# Designing a nanobody against an Arenimonas PH domain-containing protein

The target is a PH domain-containing protein from Arenimonas.

Target sequence: MDERDEWLTRLRKMRLSWPVRCARTFTPEEMARLSEGLWPASLEDRWVVWHDAGLLRAWRGATGECIYEAELTVDDGGAGHCRILRVCDEPDMYTRSAADAGELDRFEGVLALLLGRRREAAA

Starting nanobody, numbered sequentially along its chain: QVQLAESGGGLVQPGGSLRLSCSASGGLSGIDLMGWYRQAPGKQRELVASIYVRNGKITNYADSVKGRFTISRDNVEKRVYLEMNNLKPEDTAVYYCNADGAEPYYWGQGTQVTVSS

Predicted complex (target, then binder):
């Protein structure tokens, strides 16, 4: 069974959210990595990160709650562009940063878990 | 910096009960979720139970412990508990407390639970 398929049964859709303006762009190489996704293999990988069908999402690995959702547009060269980042608006589950810039910084930290990682040889 | 300290582990007979406690030095600021994980020899660490610290009614349990284990939170003492009832030999493991926020991520050192005749 594909490890991704097992994860997908546990991942939840974003429910309540608020929008944050986002100017993040992704190279075609980064878009390919986002489409492959980050699927935790150890407890150090606390986030699931995956782009599918124009939505880049990050979920808390322990509960499957969606914390970040970015709507991406892909240009003719294959680069992705985010204009709005939706952030979980459920204070019982997620502690909001003091400012929108804090959420953008957190989102960058989550993306770095996937985009800053060297690719491993296929097992 | 938050440090997590577990207590309450030990040796118990099958069918017995234990209560694990986890305290967080430095408080729970920025932490959304606390939980218990366990690791038996030769196995990967697995989730046992988790609880949202601001809404203790939202909990999750591994299927193998549902109905036997209860996770709870003391709002005053900043502690999380795991009440383990009807213990079985397969519950034998090191139990770790975990605290998880958007950025914060902390583990305790673990407490041994051994269920043996």
């Amino acid at each position: 069974m594909d490890e991704r398929d097992e994860w997908l049964t546990r991942l939840r859709k974003m429910r309540l959210s608020w929008p944050v303006r986002c100017a993040r762009t992704f190279t075609p190489e980064e878009m390919a990595r986002l489409s492959e996704g980050l699927w935790p293999a150890s407890l150090e990988d606390r986030w699931v990160v995956w782009h599918d069908a124009g939505l880049l999402r990050a979920w808390r690995g322990a509960t499957g709650e969606c914390i970040y959702e970015a709507e991406l547009t892909v240009d003719d060269g294959g680069a992705g562009h985010c204009r709005i980042l939706r952030v979980c608006d459920e204070p019982d589950m997620y502690t909001r940063s003091a400012a929108d810039a804090g959420e953008l910084d957190r989102f960058e930290g989550v993306l770095a878990l996937l985009l800053g990682r060297r690719r491993e040889a296929a097992a | 910096q938050v440090q997590l300290a577990e207590s309450g582990g030990g040796l118990v007979q099958p069918g017995g009960s234990l209560r694990l406690s986890c305290s967080a030095s430095g408080g729970l600021s920025g932490i959304d979720l606390m939980g218990w994980y366990r690791q038996a020899p030769g196995k990967q660490r697995e989730l046992v139970a988790s609880i949202y610290v601001r809404n203790g009614k939202i909990t999750n349990y591994a299927d193998s412990v549902k109905g036997r284990f209860t996770i709870s939170r003391d709002n005053v003492e900043k502690r999380v508990y795991l009440e383990m009832n009807n213990l079985k030999p397969e519950d034998t493991a090191v139990y770790y407390c975990n605290a998880d926020g958007a950025e914060p991520y902390y583990w305790g050192q673990g407490t041994q639970v051994t269920v043996s005749s």

None of these binders has been made or tested, so every structure and binding effect is a prediction.

## Trial 1: A102->P

What does proline do in place of the binder's CDR3 alanine?

Result: Computed binding goes up. P102 keeps the alanine's packing against target Y94 and R106 and also reaches T95. Binder D32 gains packing on T95 too, while I58 eases off target M93. Proline probably helps by adding nonpolar surface and stiffening the loop. This design becomes the baseline.

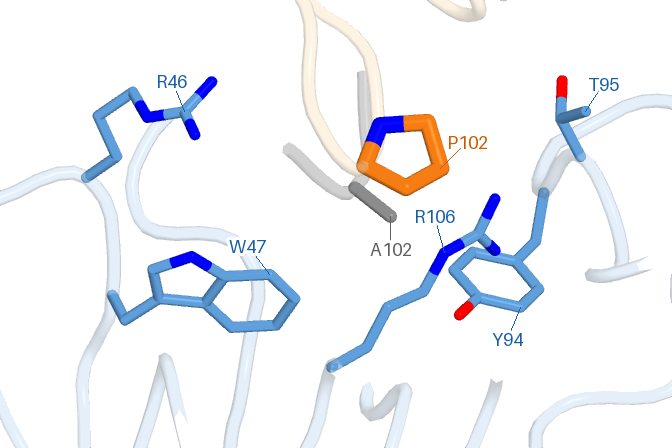
A102->P near target Y94, T95 and R106, with the old side chain gray, the new one orange and target residues blue. These views use one predicted model apiece and draw its polar contacts as dashes; the description keeps to bonds found in a majority of the models.

## Trial 2: D32->A + R54->K + D100->Q + Y105->H

How do replacements across all three CDRs fare?

Result: The modelled interaction gets much weaker, and the binder has no reliable placement. In the baseline, D32 and D100 form salt bridges with target R60 and R46, R54 hydrogen-bonds to P91 and T95, and Y105 lies against R46. Removing both acids beside arginines is a plausible cause, but no replacement is isolated.

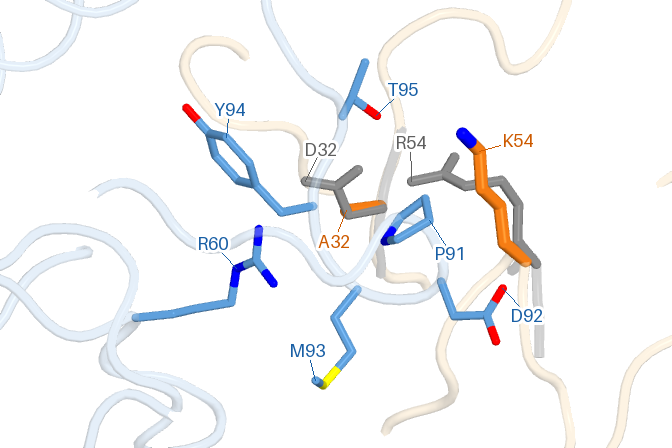
D32->A + R54->K laid onto the baseline pose, near target R60, P91 and T95.

## Trial 3: D32->M + R54->Y + P102->I + Y105->Q

What if both CDR1's D32 and CDR2's R54 go neutral, alongside changes in CDR3?

Result: Computed binding falls sharply, leaving no dependable pose. Methionine cannot reproduce D32's salt bridge to target R60 or its hydrogen bonds to T95. The proline's fit against Y94 and the groups that R54 and Y105 present also change, so the cause stays unresolved.

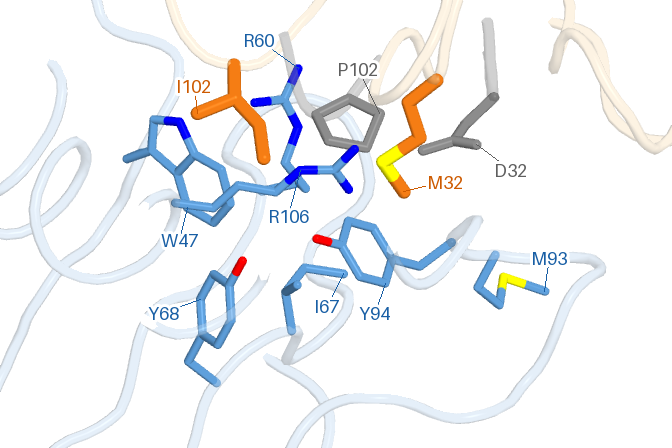
D32->M + P102->I near target R60, M93, Y94 and R106.

## Trial 4: Y52->F + D100->E + P102->A + Y105->G

How does trimming three side chains combine with a longer acid in CDR3?

Result: The variant is predicted to bind far worse, and its position is uncertain. Phenylalanine lacks the hydroxyl with which Y52 bonds to target T63, and glycine removes Y105's ring from R46. Alanine undoes the earlier proline, while glutamate preserves the charge at 100. Their separate effects are unknown.

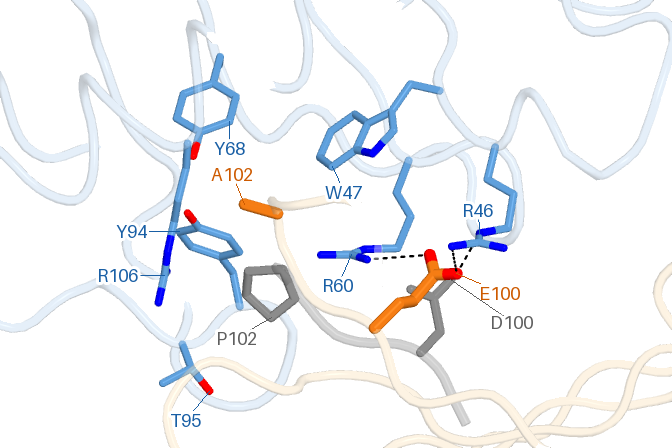
P102->A + D100->E near target R46, R60, Y94 and R106.

## Trial 5: G101->R

What happens when this CDR3 glycine becomes arginine?

Result: The predicted loss is large, with no convincing docking. G101 hydrogen-bonds to target R46 through its backbone. Arginine may disturb a loop shape that glycine permits, or bring unwelcome positive charge toward an arginine-rich surface.

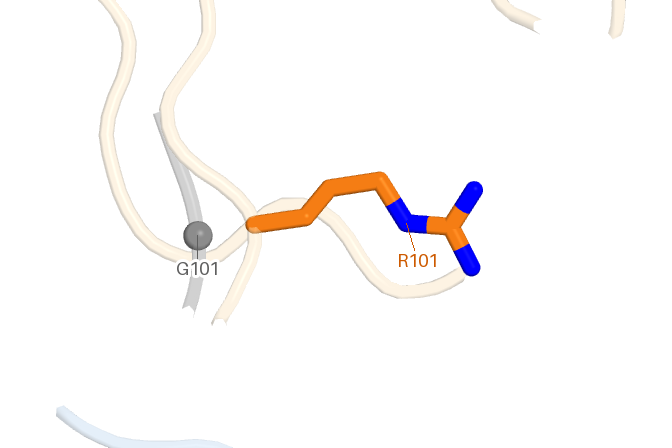
G101->R, with no target residue close enough to be drawn.

## Trial 6: Y52->F + Y105->G

How do these CDR2 and CDR3 tyrosine replacements behave without the others?

Result: The pair is predicted to impair binding severely, again without a trustworthy pose. Binder Y52's hydroxyl, which bonds to target T63, and Y105's ring, which covers R46, are both gone. This pair could account for trial 4, although either member might dominate.

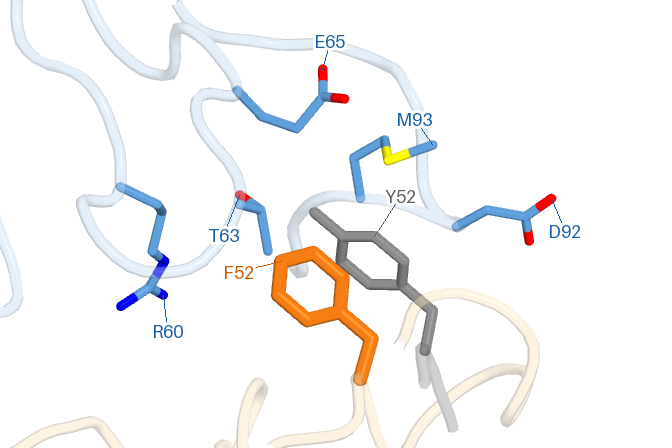
Y52->F near target R60, T63 and M93.

## Trial 7: I31->F + R54->K + I58->T + P102->Y

What comes of new aromatic rings in CDR1 and CDR3, with two changes in CDR2?

Result: Computed binding drops steeply. Y102 leaves the proline's place on target Y94 and T95, packing on W47, R106 and V110 and hydrogen-bonding to R46 and R106. Binder E103 loses its salt bridge to R106, and K54 keeps the bond to T95 but misses the P91 backbone. F31 and T58 make no lasting contact. The new packing apparently cannot offset the losses.

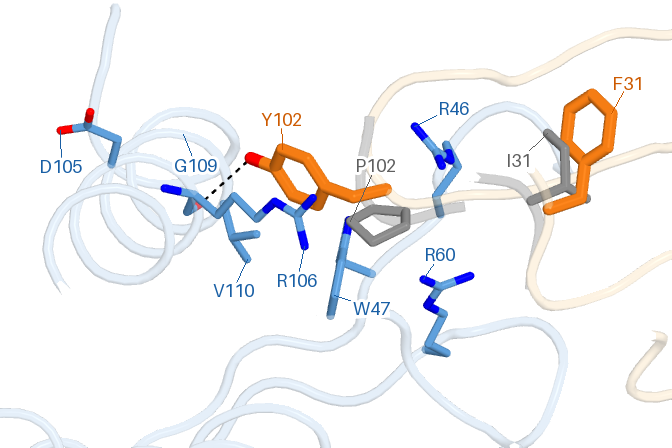
P102->Y + I31->F with target R46, W47, R106 and V110.

## Trial 8: D100->Y

What does an aromatic ring do in place of this CDR3 acid?

Result: The modelled interaction becomes far weaker, and no reliable pose emerges. Tyrosine cannot supply D100's salt bridge to target R46. Lost charge is a likely explanation, though the ring's bulk may also matter.

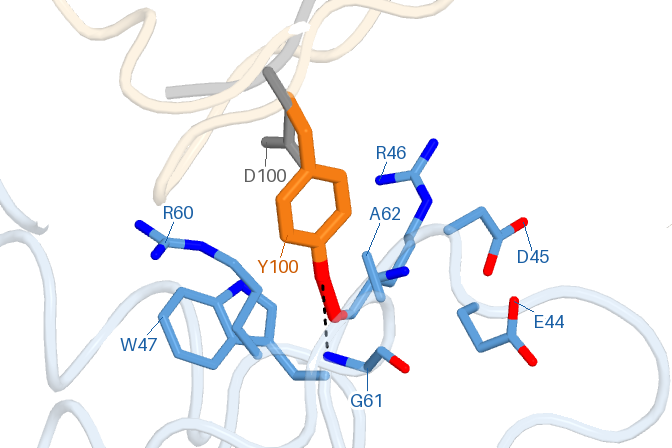
D100->Y near target R46, W47 and R60.

## Trial 9: D100->E + P104->S

How does CDR3 respond to a longer acid and a serine in place of proline?

Result: The pair is predicted to improve binding. Where D100 paired with target R46, E100 packs against R60 and forms a salt bridge there. S104 preserves the backbone hydrogen bond to R46. Extra reach or a looser loop could be responsible, and both replacements enter the baseline.

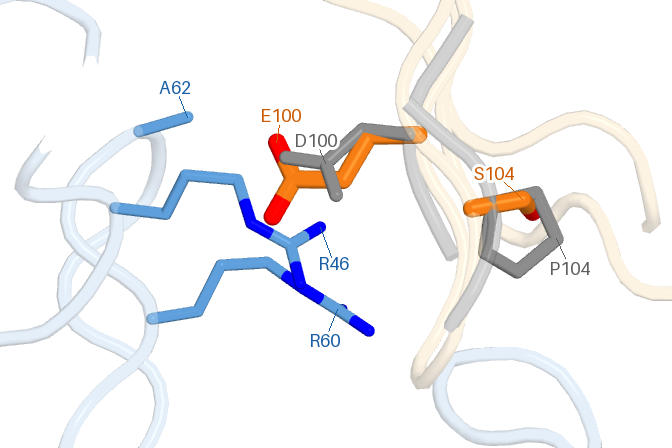
D100->E + P104->S near target R46, R60 and A62.

## Trial 10: D32->N

What follows from exchanging this CDR1 acid for its amide?

Result: Computed binding goes down a long way, and the pose becomes unreliable. Binder D32 packs on target R60, M93 and Y94, forms a salt bridge with R60, and hydrogen-bonds to T95's backbone and side chain. Asparagine is nearly the same size, so the charge and hydrogen-bond acceptors of the carboxylate are probably what count.

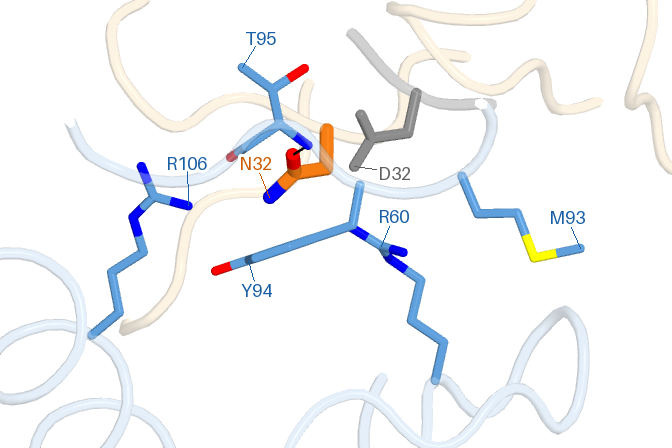
D32->N near target R60, M93, Y94 and T95.

## Trial 11: R54->K + E103->D

How do charge-preserving replacements in CDR2 and CDR3 fare?

Result: They bring a large predicted loss. D103 retains the glutamate's packing and salt bridge with target R106, but K54 holds only T95, dropping the P91 backbone bond. Binder D32 loses its packing on R60, M93 and Y94, although E100 adds a salt bridge to R46. Lysine is the likelier culprit, since its amine cannot span partners as arginine's broad tip does.

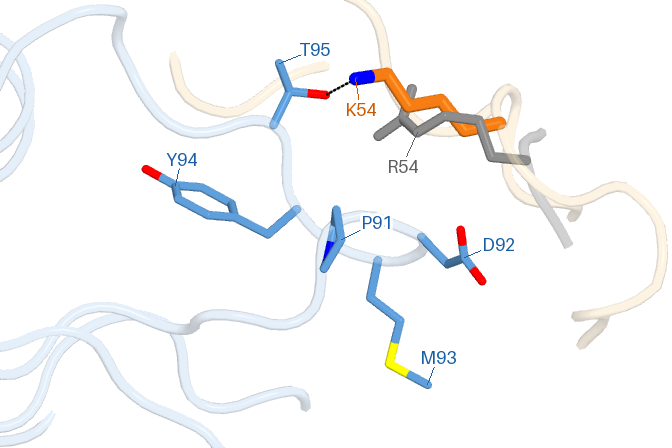
R54->K near target P91, D92 and T95.

## Trial 12: D32->Q + N55->R

What about glutamine in CDR1 together with arginine in CDR2?

Result: This design is predicted to bind much worse, with no clear placement. Arginine might in principle pair with target D92, which N55 contacts, but glutamine removes D32's charge beside R60. That echoes trial 10 and leaves the arginine's own effect unknown.

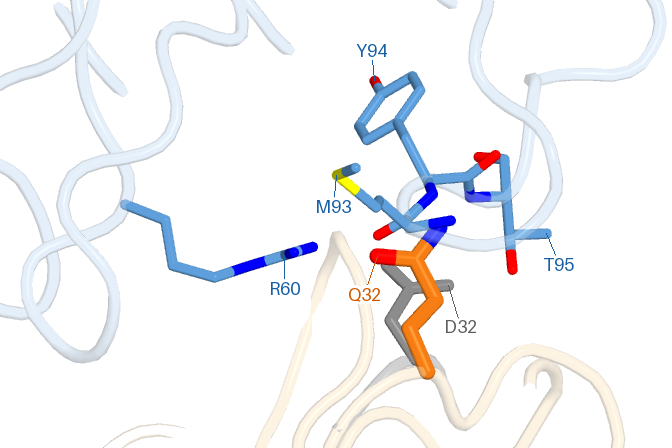
D32->Q laid onto the baseline pose, near target R60, Y94 and T95.

## Trial 13: P102->V + S104->W

What do valine and tryptophan do in CDR3?

Result: The modelled interaction weakens greatly. V102 still packs on target Y94 and R106, adding W47 and a backbone bond to R46, but it leaves T95. W104 only grazes R46, losing the serine's backbone bond. Binder Y52 loses a hydrogen bond to R60, and E100 its packing there, which suggests a shifted fit.

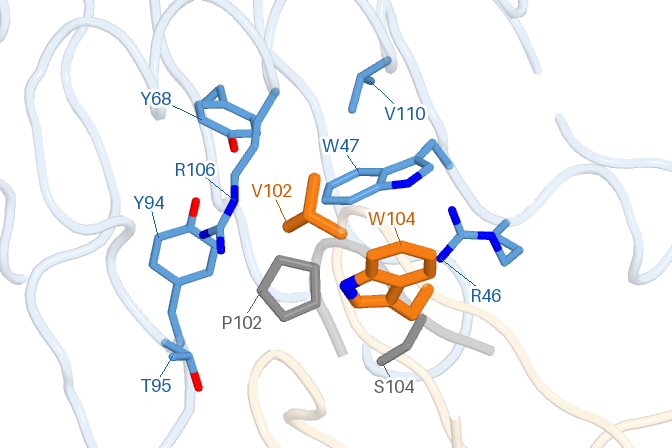
P102->V + S104->W near target R46, W47, Y94 and R106.

## Trial 14: L33->N + R54->K

How does a polar residue at CDR1 position 33 combine with lysine in CDR2?

Result: Computed binding goes down. N33 keeps the leucine's packing on target T63 and adds a hydrogen bond to R60, while K54 rests on D92 without bonding to P91 or T95. Binder E100 gains R46 and I58 gains M93, but D32 and Y52 each lose a contact with R60, and E103 its packing on R106. The missing R54 bonds may outweigh the gains.

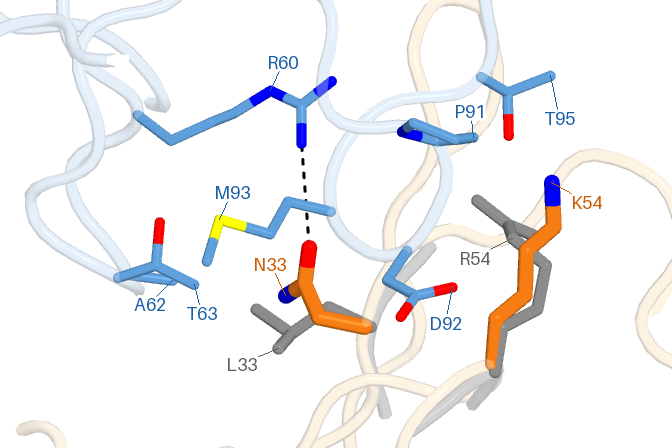
R54->K + L33->N near target R60, T63, D92 and T95.

## Trial 15: S50->R + K57->R + I58->P + E103->D

What happens when three CDR2 replacements accompany a shorter acid in CDR3?

Result: There is a predicted gain, and all four join the baseline. S50 only brushed the target, whereas R50 packs on A62 and hydrogen-bonds to its backbone. R57 skims M93, and P58 makes no stable contact. D103 stays paired with R106, and E100 adds a salt bridge to R46. Binder Q44, L47 and Y52 lose contacts with target A41, A62 and R60, respectively. R50 is a plausible contributor but is not isolated. D103's presence here strengthens the suspicion of K54 in trial 11.

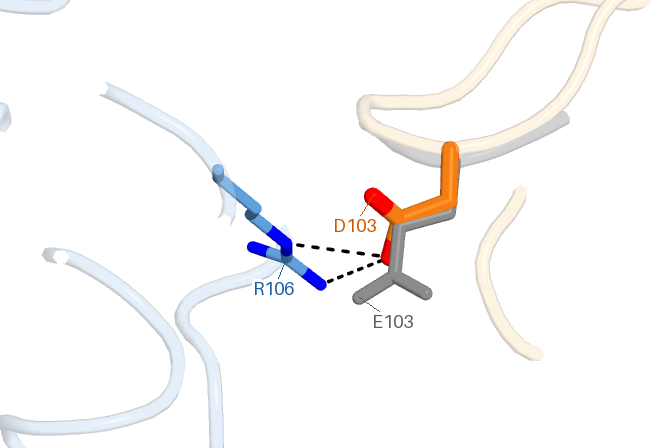
E103->D beside target R106.

## Trial 16: G30->S + D32->N + R54->Q + N55->S

How does a set of neutral polar residues in CDR1 and CDR2 fare?

Result: The set is predicted to impair binding heavily, and no credible pose remains. Binder G30 had only grazed target T95, and N55 had rested on D92. Losing D32's salt bridge to R60 could suffice, as trial 10 suggests, and R54's bonds to P91 and T95 are also at stake.

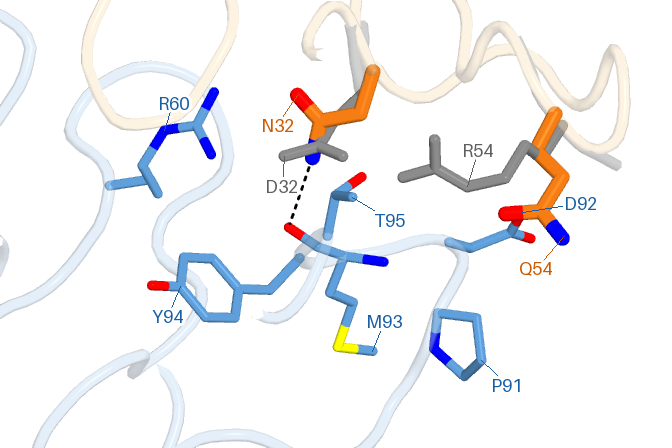
D32->N + R54->Q near target R60, P91 and T95.

## The resulting design

The best design comes from trial 15 and carries S50->R + K57->R + I58->P + D100->E + A102->P + E103->D + P104->S. It is predicted to bind far better than the starting nanobody, with a confidently modelled interface.

Final sequence: QVQLAESGGGLVQPGGSLRLSCSASGGLSGIDLMGWYRQAPGKQRELVARIYVRNGRPTNYADSVKGRFTISRDNVEKRVYLEMNNLKPEDTAVYYCNAEGPDSYYWGQGTQVTVSS

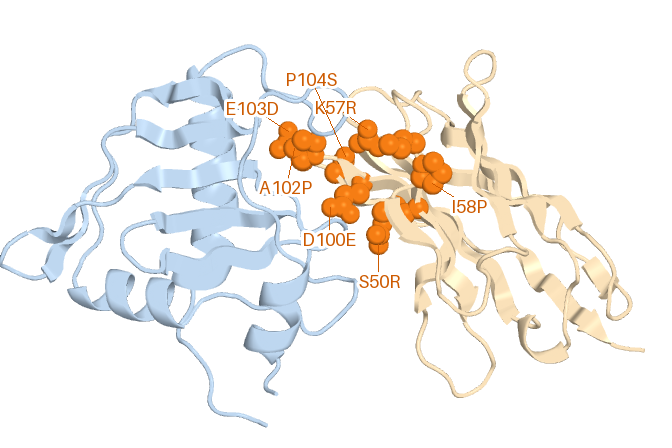
The whole final complex, with the target pale blue, the binder pale orange and side chains that differ from the start as orange spheres.

## What this target wants

The predictions favor acids facing the target's arginines: binder D32 at R60, E100 between R46 and R60, and an acid at 103 beside R106. They also favor a compact CDR3, with glycine at 101, proline at 102 against target Y94, T95 and R106, and a backbone at 101 and 104 that can bond to R46.

In CDR2, the favored design has R54 bridging target P91 and T95, R50 reaching the A62 backbone, and Y52 on M93. Binder Y105 covers target E44 and R46, while framework Y37, R45 and W107 pack on L43, although those three were never varied.

The clearest things to avoid, each predicted to be costly alone, are asparagine at 32, tyrosine at 100 and arginine at 101. Replacing R54, putting larger residues at 102, and combining Y52->F + Y105->G are also disfavored, though that evidence comes only from replacements made together.